# Sequence changes in a nanobody against Venom allergen 2 from Solenopsis

## Sequences and site

The target was Venom allergen 2, a protein of fire ant venom; the sequence used may be one domain of it. The binder was a nanobody of 118 residues. Both chains are numbered sequentially as shown, so the nanobody numbers follow no antibody scheme.

Target sequence: MKSFVLATCLLGFAQIIYADNKELKIIRKDVAECLRTLPKCGNQPDDPLARVDVWHCAMAKRGVYDNPDPAVIKERSMKMCTKIITDPANVENCKKVASRCVDRETQGPKSNRQKAVNIIGCALRAGVAETTVLARKK

Starting binder sequence: EVQLVESGGGLVQAGGSLRLSCAASGSNYRMGLLRWYRQAPGKQRELVASISIGGRTFYVDSVKGRFTISRDNAENTLYLQMNSLKPEDTAVYYCWDLPAGYGTPAYWGQGTQVTVSS

Modelled complex:
């Protein structure tokens, strides 16, 4: 099933176009590329939901961490929630978690890369990955 | 070092129930994001259910309404209550933990066999 929003009325189907499908395709491609190019660590499953490093790689490719200002990271993280989650209650939970994780993980003397990895780990531990359309098994 | 040990698997007739447990050992250890995976013969390991550090649950569609994931943080234990079992639930079930605390790797259990006969 494709997530889509189309202006074309002539699809003429009961299936309503929902969500931005072009951004999801890019994100899925980035996740797949990250999964292929990152080193395997022990008994890691092939499921990207299990890997902090895959999520970090994919979100970095989307520019979430390009600007190290915590306010910018928070804004871009919250925007990502709307792109990868369709259920409105889960979008709001994702935004709340993203805000908390950014505030928590950007303190102290850690490198910008380590802060970004820690933000992803914080969000994964809160269960956000499970609520994304990326969690759907085909 | 942390070890995750599953138990509660076995042979059960279709329609029956099993309760899986996953106990964690180790000092200075706190469970984080917890998951159950399963692997049927000849298939890839797949997610079944998860429970976040804050208690939020997620289930794959094939087990919703039949399986219940839960956790006991005081006992460092993860559970999976499996009701209305079907032959297609036959698999090795693995627990998985991404512990609380930064820089901590994820850990896998050794697996427990669940066999559902018709």
């Amino acid at each position: 099933m494709k997530s889509f929003v189309l202006a074309t009325c002539l699809l003429g189907f009961a299936q309503i176009i929902y969500a931005d499908n072009k951004e999801l395709k890019i994100i899925r491609k980035d996740v797949a590329e990250c999964l292929r190019t990152l080193p395997k660590c022990g008994n890691q499953p092939d499921d990207p939901l299990a890997r902090v490093d895959v999520w970090h790689c994919a979100m970095a490719k989307r520019g979430v961490y390009d600007n190290p200002d915590p306010a910018v990271i928070k804004e871009r993280s919250m925007k990502m929630c709307t792109k990868i989650i369709t259920d409105p209650a889960n979008v709001e939970n994702c935004k709340k978690v993203a805000s908390r994780c950014v505030d928590r993980e950007t303190q102290g003397p850690k490198s910008n890369r380590q802060k970004a990895v820690n933000i992803i780990g914080c969000a994964l531990r809160a269960g956000v990955a499970e609520t994304t359309v990326l969690a759907r098994k085909k | 070092e942390v070890q995750l040990v599953e138990s509660g698997g076995g042979l059960v007739q279709a329609g029956g129930s099993l309760r899986l447990s996953c106990a964690a050992s180790g000092s200075n250890y706190r469970m984080g994001l917890l998951r159950w995976y399963r692997q049927a013969p000849g298939k890839q390991r797949e997610l079944v259910a998860s429970i976040s550090i804050g208690g939020r649950t997620f289930y794959v569609d094939s087990v919703k309404g039949r399986f219940t994931i839960s956790r006991d943080n005081a006992e460092n234990t993860l559970y999976l209550q499996m009701n209305s079992l079907k032959p297609e639930d036959t698999a090795v079930y693995y627990c998985w933990d991404l512990p609380a605390g930064y820089g901590t790797p994820a850990y896998w259990g050794q697996g427990t066999q669940v066999t559902v006969s018709s």

Every structure and every change in binding reported here is a model's prediction; none was measured.

In the starting model, the three CDRs lay across helices and loops of the target. Target Arg125 was packed by binder Leu33, Ile53 and Leu98, and received backbone hydrogen bonds from binder Ile53, Pro99 and Gly101. Target Glu130 formed a salt bridge with binder Arg35, a hydrogen bond with binder Ser50, and packing contacts with binder Leu33 and Phe58. Toward the edges, binder Tyr102 met target Glu105, binder Arg56 met target Asn90 and Asn93, and binder Trp96 and Trp108 packed on target Ala50 and Pro45. Each round below was compared with the parent sequence, meaning the best design up to that point.

## 1. Leu98Asn

Round 1 replaced binder Leu98, in CDR3, with asparagine. The change was computed to be strongly unfavorable, and the parent sequence was kept. Leu98 had packed on target Arg125, whereas Asn98 could not be placed with confidence. A plausible reason is that a polar amide poorly replaces a nonpolar side chain here.

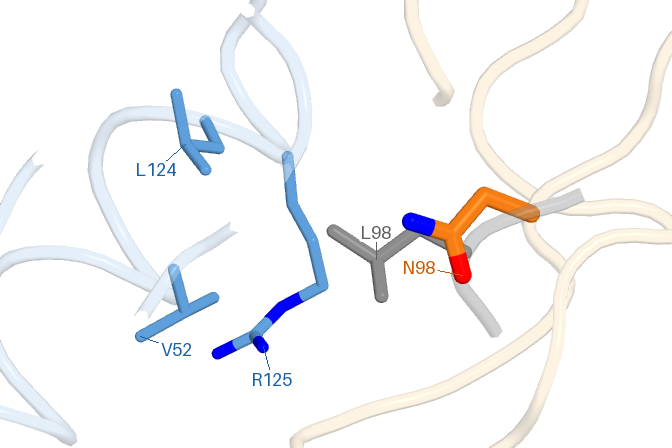
Close-up of Leu98Asn, with the old side chain in gray, the new one in orange, and target Val52, Leu124 and Arg125 in blue. Dashes in these pictures mark polar contacts in a single prediction; the text follows the consensus of the predictions, so the two can differ.

## 2. Gly101Ala

Binder Gly101, also in CDR3, became alanine. This was computed to be favorable, and Ala101 entered the parent sequence. The contacts do not explain the gain: the backbone hydrogen bond from residue 101 to target Arg125 was no longer seen, while binder Arg35 newly packed on target Ala50. Alanine is less flexible than glycine, which may have steadied the loop.

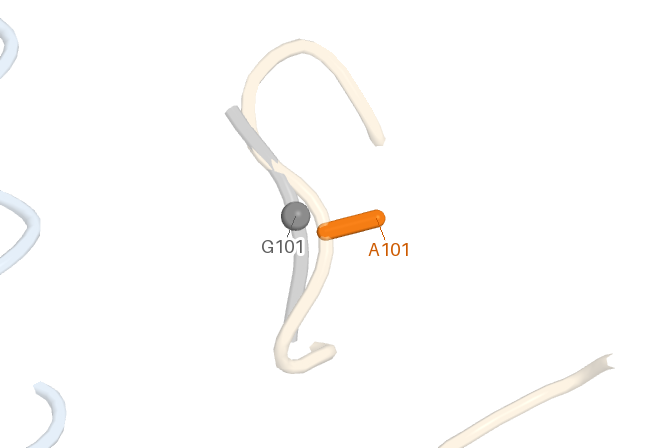
Close-up of Gly101Ala, with no target residue close enough to be drawn.

## 3. Ser50Thr + Tyr102Lys

This round paired Ser50Thr in CDR2 with Tyr102Lys in CDR3. Together they were computed to be favorable, and both were carried forward. Thr50 kept the hydrogen bond and packing that Ser50 had made with target Glu130. Tyr102 had hydrogen-bonded to target Arg104 and Glu105 and packed on Glu105, Cys122 and Arg125; Lys102 held only Glu105, but with a salt bridge. That pairing of opposite charges may have helped, though the two changes were not separated.

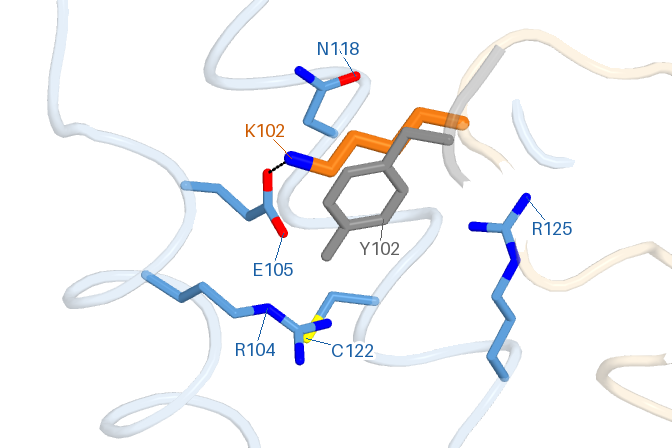
Close-up of Tyr102Lys, with target Arg104, Glu105, Asn118, Cys122 and Arg125.

## 4. Thr50Gln + Leu98Phe

Thr50Gln in CDR2 was combined with Leu98Phe in CDR3. The model computed the pair to be strongly unfavorable, leaving the parent sequence unchanged. Thr50 had hydrogen-bonded to and packed on target Glu130, and Leu98 had packed on target Val52 and Arg125. Neither new side chain had a reliable predicted position. Both are larger than the residues they replaced and may not have fitted, but the round cannot say which mattered more.

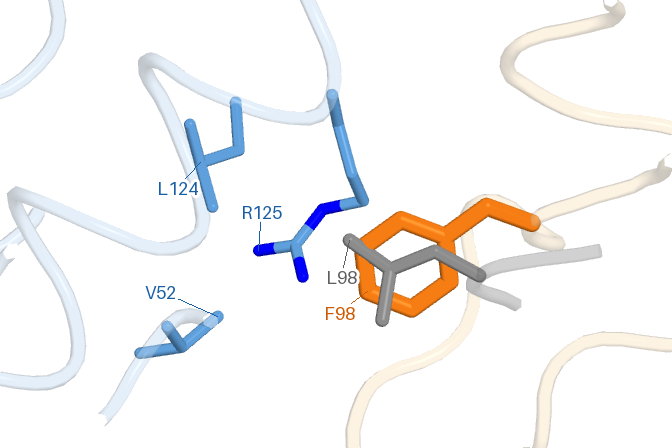
Close-up of Leu98Phe, with target Val52, Leu124 and Arg125.

## 5. Arg35Asn + Ser52Glu

Here Arg35Asn in CDR1 came with Ser52Glu in CDR2. Strongly unfavorable was the computed result, so neither change was kept. Arg35 had formed salt bridges with target Asp47 and Glu130 and packed on target Ala50, while Ser52 had packed on target Ala126. The modelled interface was too uncertain to assign new contacts. Asparagine carries no charge and cannot replace those salt bridges, a likely part of the loss; the share due to Glu52 is unknown.

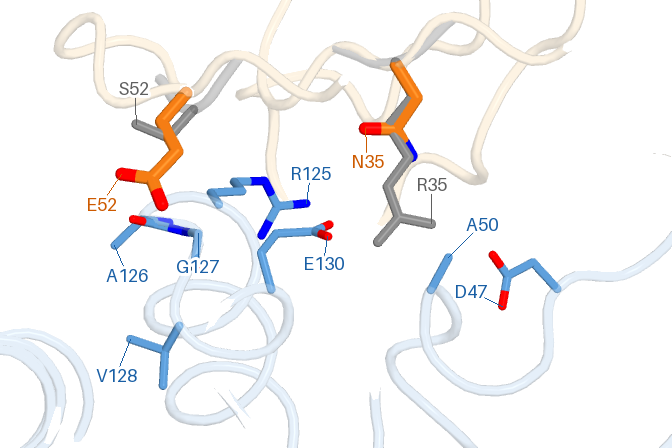
Close-up of Ser52Glu and Arg35Asn, laid onto the earlier design's pose, with target Asp47, Ala50, Arg125, Ala126, Gly127, Val128 and Glu130.

## 6. Ser52Thr + Leu98Ala

Round 6 joined Ser52Thr in CDR2 to Leu98Ala in CDR3. The combination was computed to be strongly unfavorable, and the parent sequence stood. Thr52 had only slight contact with target Ala126 and Gly127, where Ser52 had packed on Ala126. Ala98 nearly lost target Arg125 and no longer packed on target Val52. Nearby, binder Arg35 gave up its salt bridge with target Asp47 and turned to target Leu49, and the backbone hydrogen bond between binder Ile53 and target Arg125 disappeared. Alanine's small size may explain the lost packing at position 98.

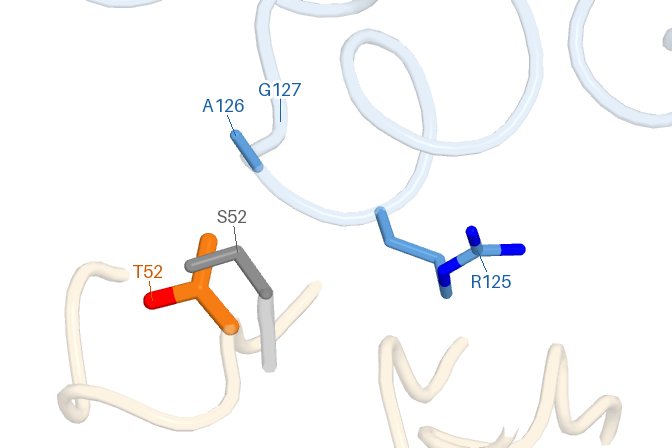
Close-up of Ser52Thr, with target Arg125, Ala126 and Gly127.

## 7. Thr50Lys

Binder Thr50 alone was changed, to lysine. This was computed to be strongly unfavorable, and Thr50 remained. Thr50 had hydrogen-bonded to and packed on target Glu130. Lysine might have been expected to pair with that negative charge, yet no dependable placement emerged. Its length may have been the problem at a position that had held only small side chains.

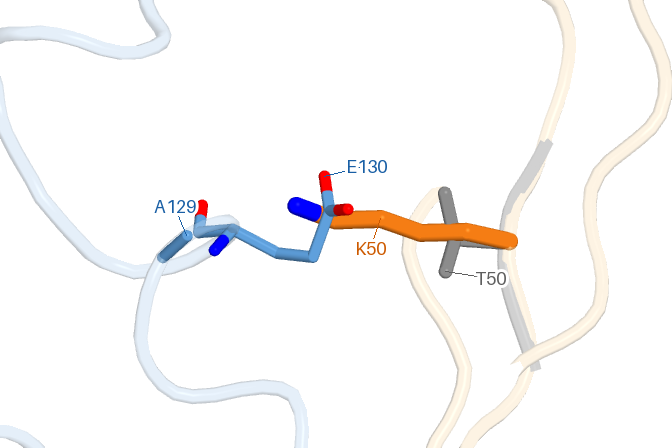
Close-up of Thr50Lys, laid onto the earlier design's pose, with target Ala129 and Glu130.

## 8. Arg35Lys + Phe58Pro

Arg35Lys in CDR1 was tested with Phe58Pro in CDR2. As a pair they were computed to be strongly unfavorable, and the parent sequence was retained. Lys35 kept the salt bridge with target Glu130 and the packing on target Ala50, but not the salt bridge with target Asp47. Pro58 packed only on target Glu130, whereas Phe58 had also covered target Gly127 and Thr131. Binder Arg45 gained a salt bridge with target Asp46, while Thr50 lost its hydrogen bond to target Glu130. Proline's smaller, nonaromatic side chain may account for the reduced packing.

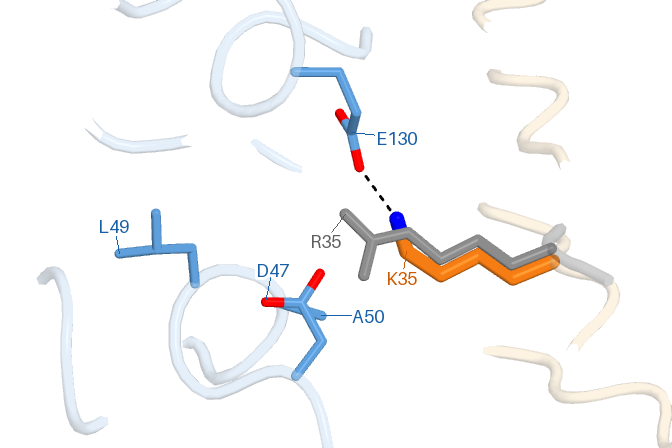
Close-up of Arg35Lys, with target Asp47, Leu49, Ala50 and Glu130.

## 9. Ala100Lys

Binder Ala100, in CDR3, became lysine. The change was computed to be neutral, and the parent sequence was not replaced. Both side chains made little contact with target Arg125, which fits the flat result. The one recorded loss was the packing of binder Lys102 on target Glu105.

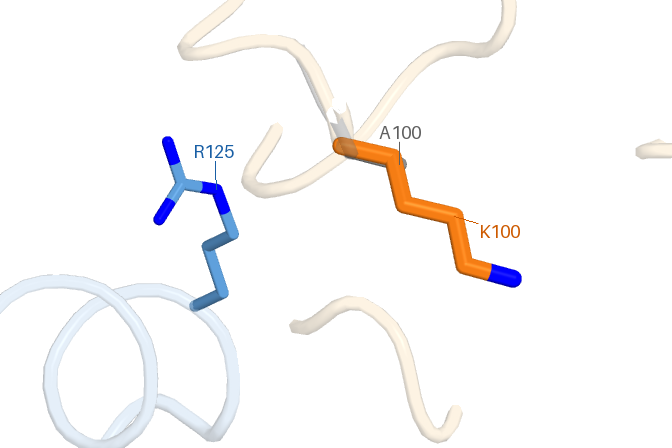
Close-up of Ala100Lys, with target Arg125.

## 10. Ile53Tyr + Pro99Trp

Two aromatic residues were introduced, Ile53Tyr in CDR2 and Pro99Trp in CDR3. The model computed them to be strongly unfavorable together, and neither was adopted. Ile53 had packed on target Arg125 and shared a backbone-to-backbone hydrogen bond with it; the backbone of Pro99 had hydrogen-bonded to the same residue. Neither replacement settled into a trustworthy position. Their added bulk may have disturbed this close contact, though the effects were not separated.

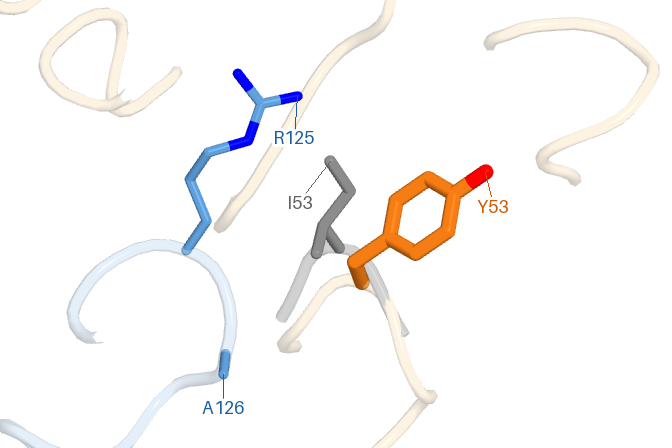
Close-up of Ile53Tyr, with target Arg125 and Ala126.

## 11. Arg35Lys + Pro105Thr

Arg35Lys returned, this time with Pro105Thr in CDR3. The pair was computed to be favorable and became part of the parent sequence. Lys35 again kept target Glu130 and Ala50 while giving up target Asp47. Residue 105 had no lasting target contact before or after. Elsewhere, binder Leu33 packed on target Arg125, the backbone of Gly103 hydrogen-bonded to Arg125, and Thr104 packed on target Val52; Thr50 lost its hydrogen bond to target Glu130. These new contacts may have contributed, but credit cannot be divided between the two changes.

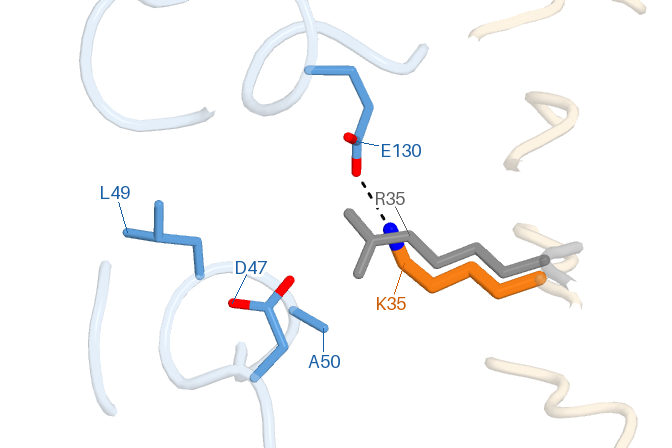
Close-up of Arg35Lys, with target Asp47, Leu49, Ala50 and Glu130.

## 12. Ile53Trp + Gly103Trp

Tryptophan was placed at two positions, Ile53 in CDR2 and Gly103 in CDR3. The double change was computed to be strongly unfavorable, so both original residues stayed. Trp53 kept the backbone hydrogen bond with target Arg125 but not the packing. Trp103 packed on target Val117 and lost its own backbone hydrogen bond to Arg125. Binder Lys102 also lost its salt bridge with target Glu105. Fitting so large a side chain in place of glycine may have displaced the loop.

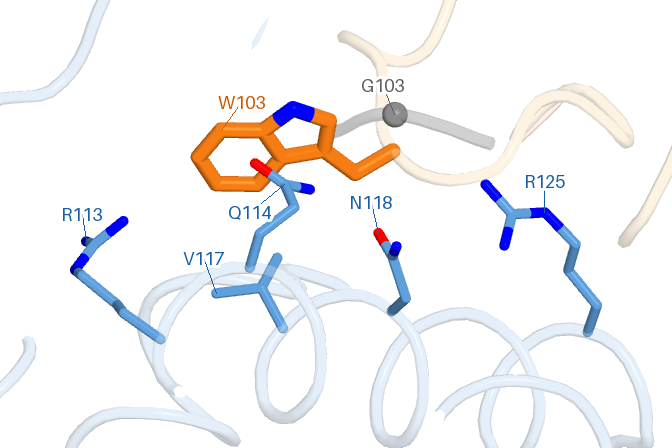
Close-up of Gly103Trp, with target Arg113, Gln114, Val117, Asn118 and Arg125.

## 13. Ile53Val + Phe58Leu

This round trimmed two CDR2 side chains, with Ile53Val and Phe58Leu. Their joint effect was computed to be strongly unfavorable, and the parent sequence was kept. Val53 preserved both the packing and the backbone hydrogen bond with target Arg125. Leu58 packed only on target Glu130, losing target Gly127 and Thr131. Binder Tyr37 gained a hydrogen bond to target Asp47, which evidently did not compensate. The loss of an aromatic ring at position 58 is a possible cause, but Val53 was not tested alone.

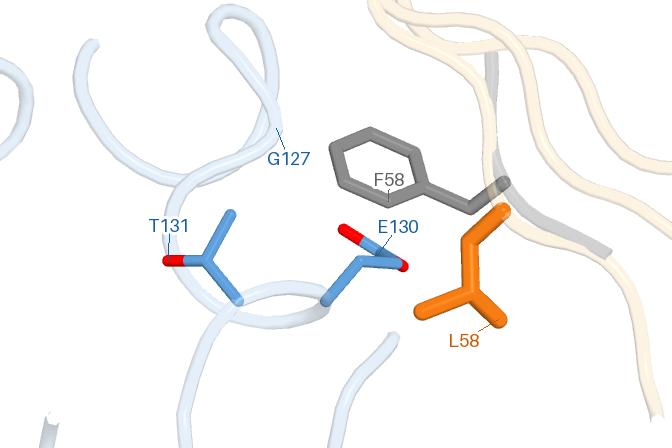
Close-up of Phe58Leu, with target Gly127, Glu130 and Thr131.

## 14. Gly103Asn + Ala106Asp

In CDR3, Gly103Asn was joined by Ala106Asp. The two were computed to be strongly unfavorable, and neither was carried forward. Gly103 had offered a backbone hydrogen bond to target Arg125, and Ala106 had sat near target Asn43 with little contact. The new arrangement was not predicted clearly enough to compare contacts. Asparagine allows the backbone less freedom than glycine, which may have mattered.

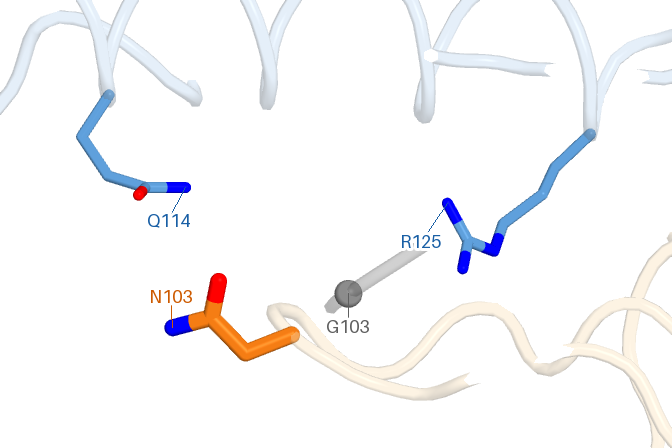
Close-up of Gly103Asn, laid onto the earlier design's pose, with target Gln114 and Arg125.

## 15. Lys35Arg + Ala106Asp

Lys35Arg restored the original CDR1 residue, alongside Ala106Asp in CDR3. Once more the computed result was strongly unfavorable, and Lys35 and Ala106 were kept. Arg35 retained target Glu130 and Ala50 and added packing and a side-chain hydrogen bond to the backbone of target Leu49. Asp106 made only slight contact with target Gln44 and Pro45, and binder Trp96 stopped packing on Pro45. The contacts, several of them gains, do not explain the size of the loss.

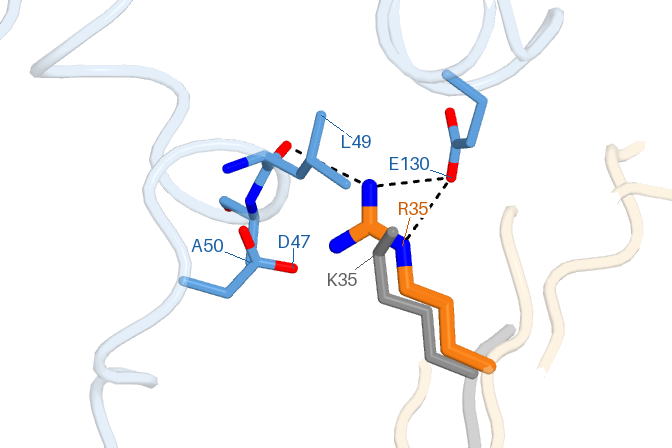
Close-up of Lys35Arg, with target Asp47, Leu49, Ala50 and Glu130.

## 16. Phe58Ser

Binder Phe58, in CDR2, was changed alone to serine. This was computed to be strongly unfavorable, and Phe58 was retained. Phe58 had packed on target Gly127, Glu130 and Thr131; Ser58 had no lasting contact with the target. The predicted binding pose shifted, and binder Tyr37 no longer packed on target Asp47. Serine is small and polar, so it probably could not fill the space left by the aromatic ring.

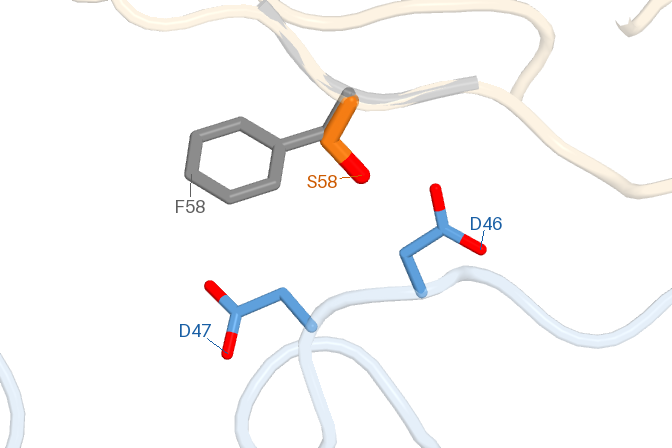
Close-up of Phe58Ser, with the old binder laid onto the new pose and target Asp46 and Asp47.

## Final sequence

The best design was the parent sequence set in round 11. It carried Arg35Lys, Ser50Thr, Gly101Ala, Tyr102Lys and Pro105Thr, and was computed to be strongly favorable relative to the start.

Final binder sequence: EVQLVESGGGLVQAGGSLRLSCAASGSNYRMGLLKWYRQAPGKQRELVATISIGGRTFYVDSVKGRFTISRDNAENTLYLQMNSLKPEDTAVYYCWDLPAAKGTTAYWGQGTQVTVSS

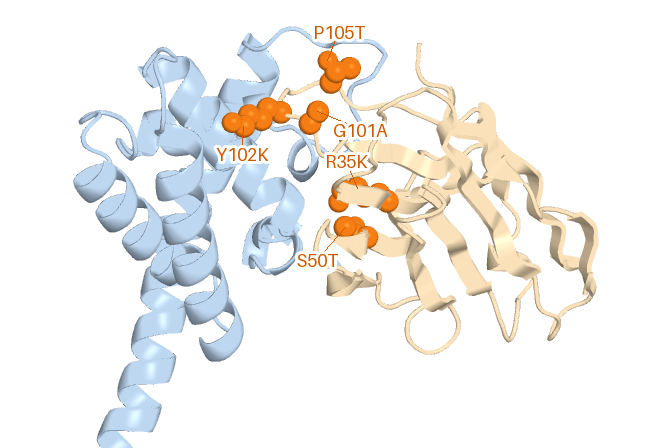
The whole final complex, with the target in pale blue, the binder in pale orange, and the side chains that differ from the start as orange spheres.

## What this target wants from a binder

The predictions favor a binder that surrounds target Arg125 and Glu130. Near Arg125, they favor leucine at position 98: asparagine failed alone, while phenylalanine and alanine failed only in pairs. Isoleucine at 53 and glycine at 103 also appear worth keeping, although every alternative there was tested alongside another change.

Around Glu130, the aromatic ring of Phe58 is the clearest requirement. Serine failed there alone, and leucine and proline failed in pairs. Position 50 favors a small hydroxyl residue, serine or threonine; lysine failed alone and glutamine in a pair. Position 35 favors a positive charge. Lysine was part of a favorable pair, but its advantage over arginine was never isolated.

At the edge, lysine at 102 suits the negative charge of target Glu105, though its benefit was not separated from that of Thr50. Alanine at 101 was favorable on its own, and position 100 tolerated lysine without gain. The predictions advise against bulky residues in the tight contacts around Arg125, and give reason for caution about aspartate at 106 and substitutions at Ser52, all of which were tested only in unfavorable pairs.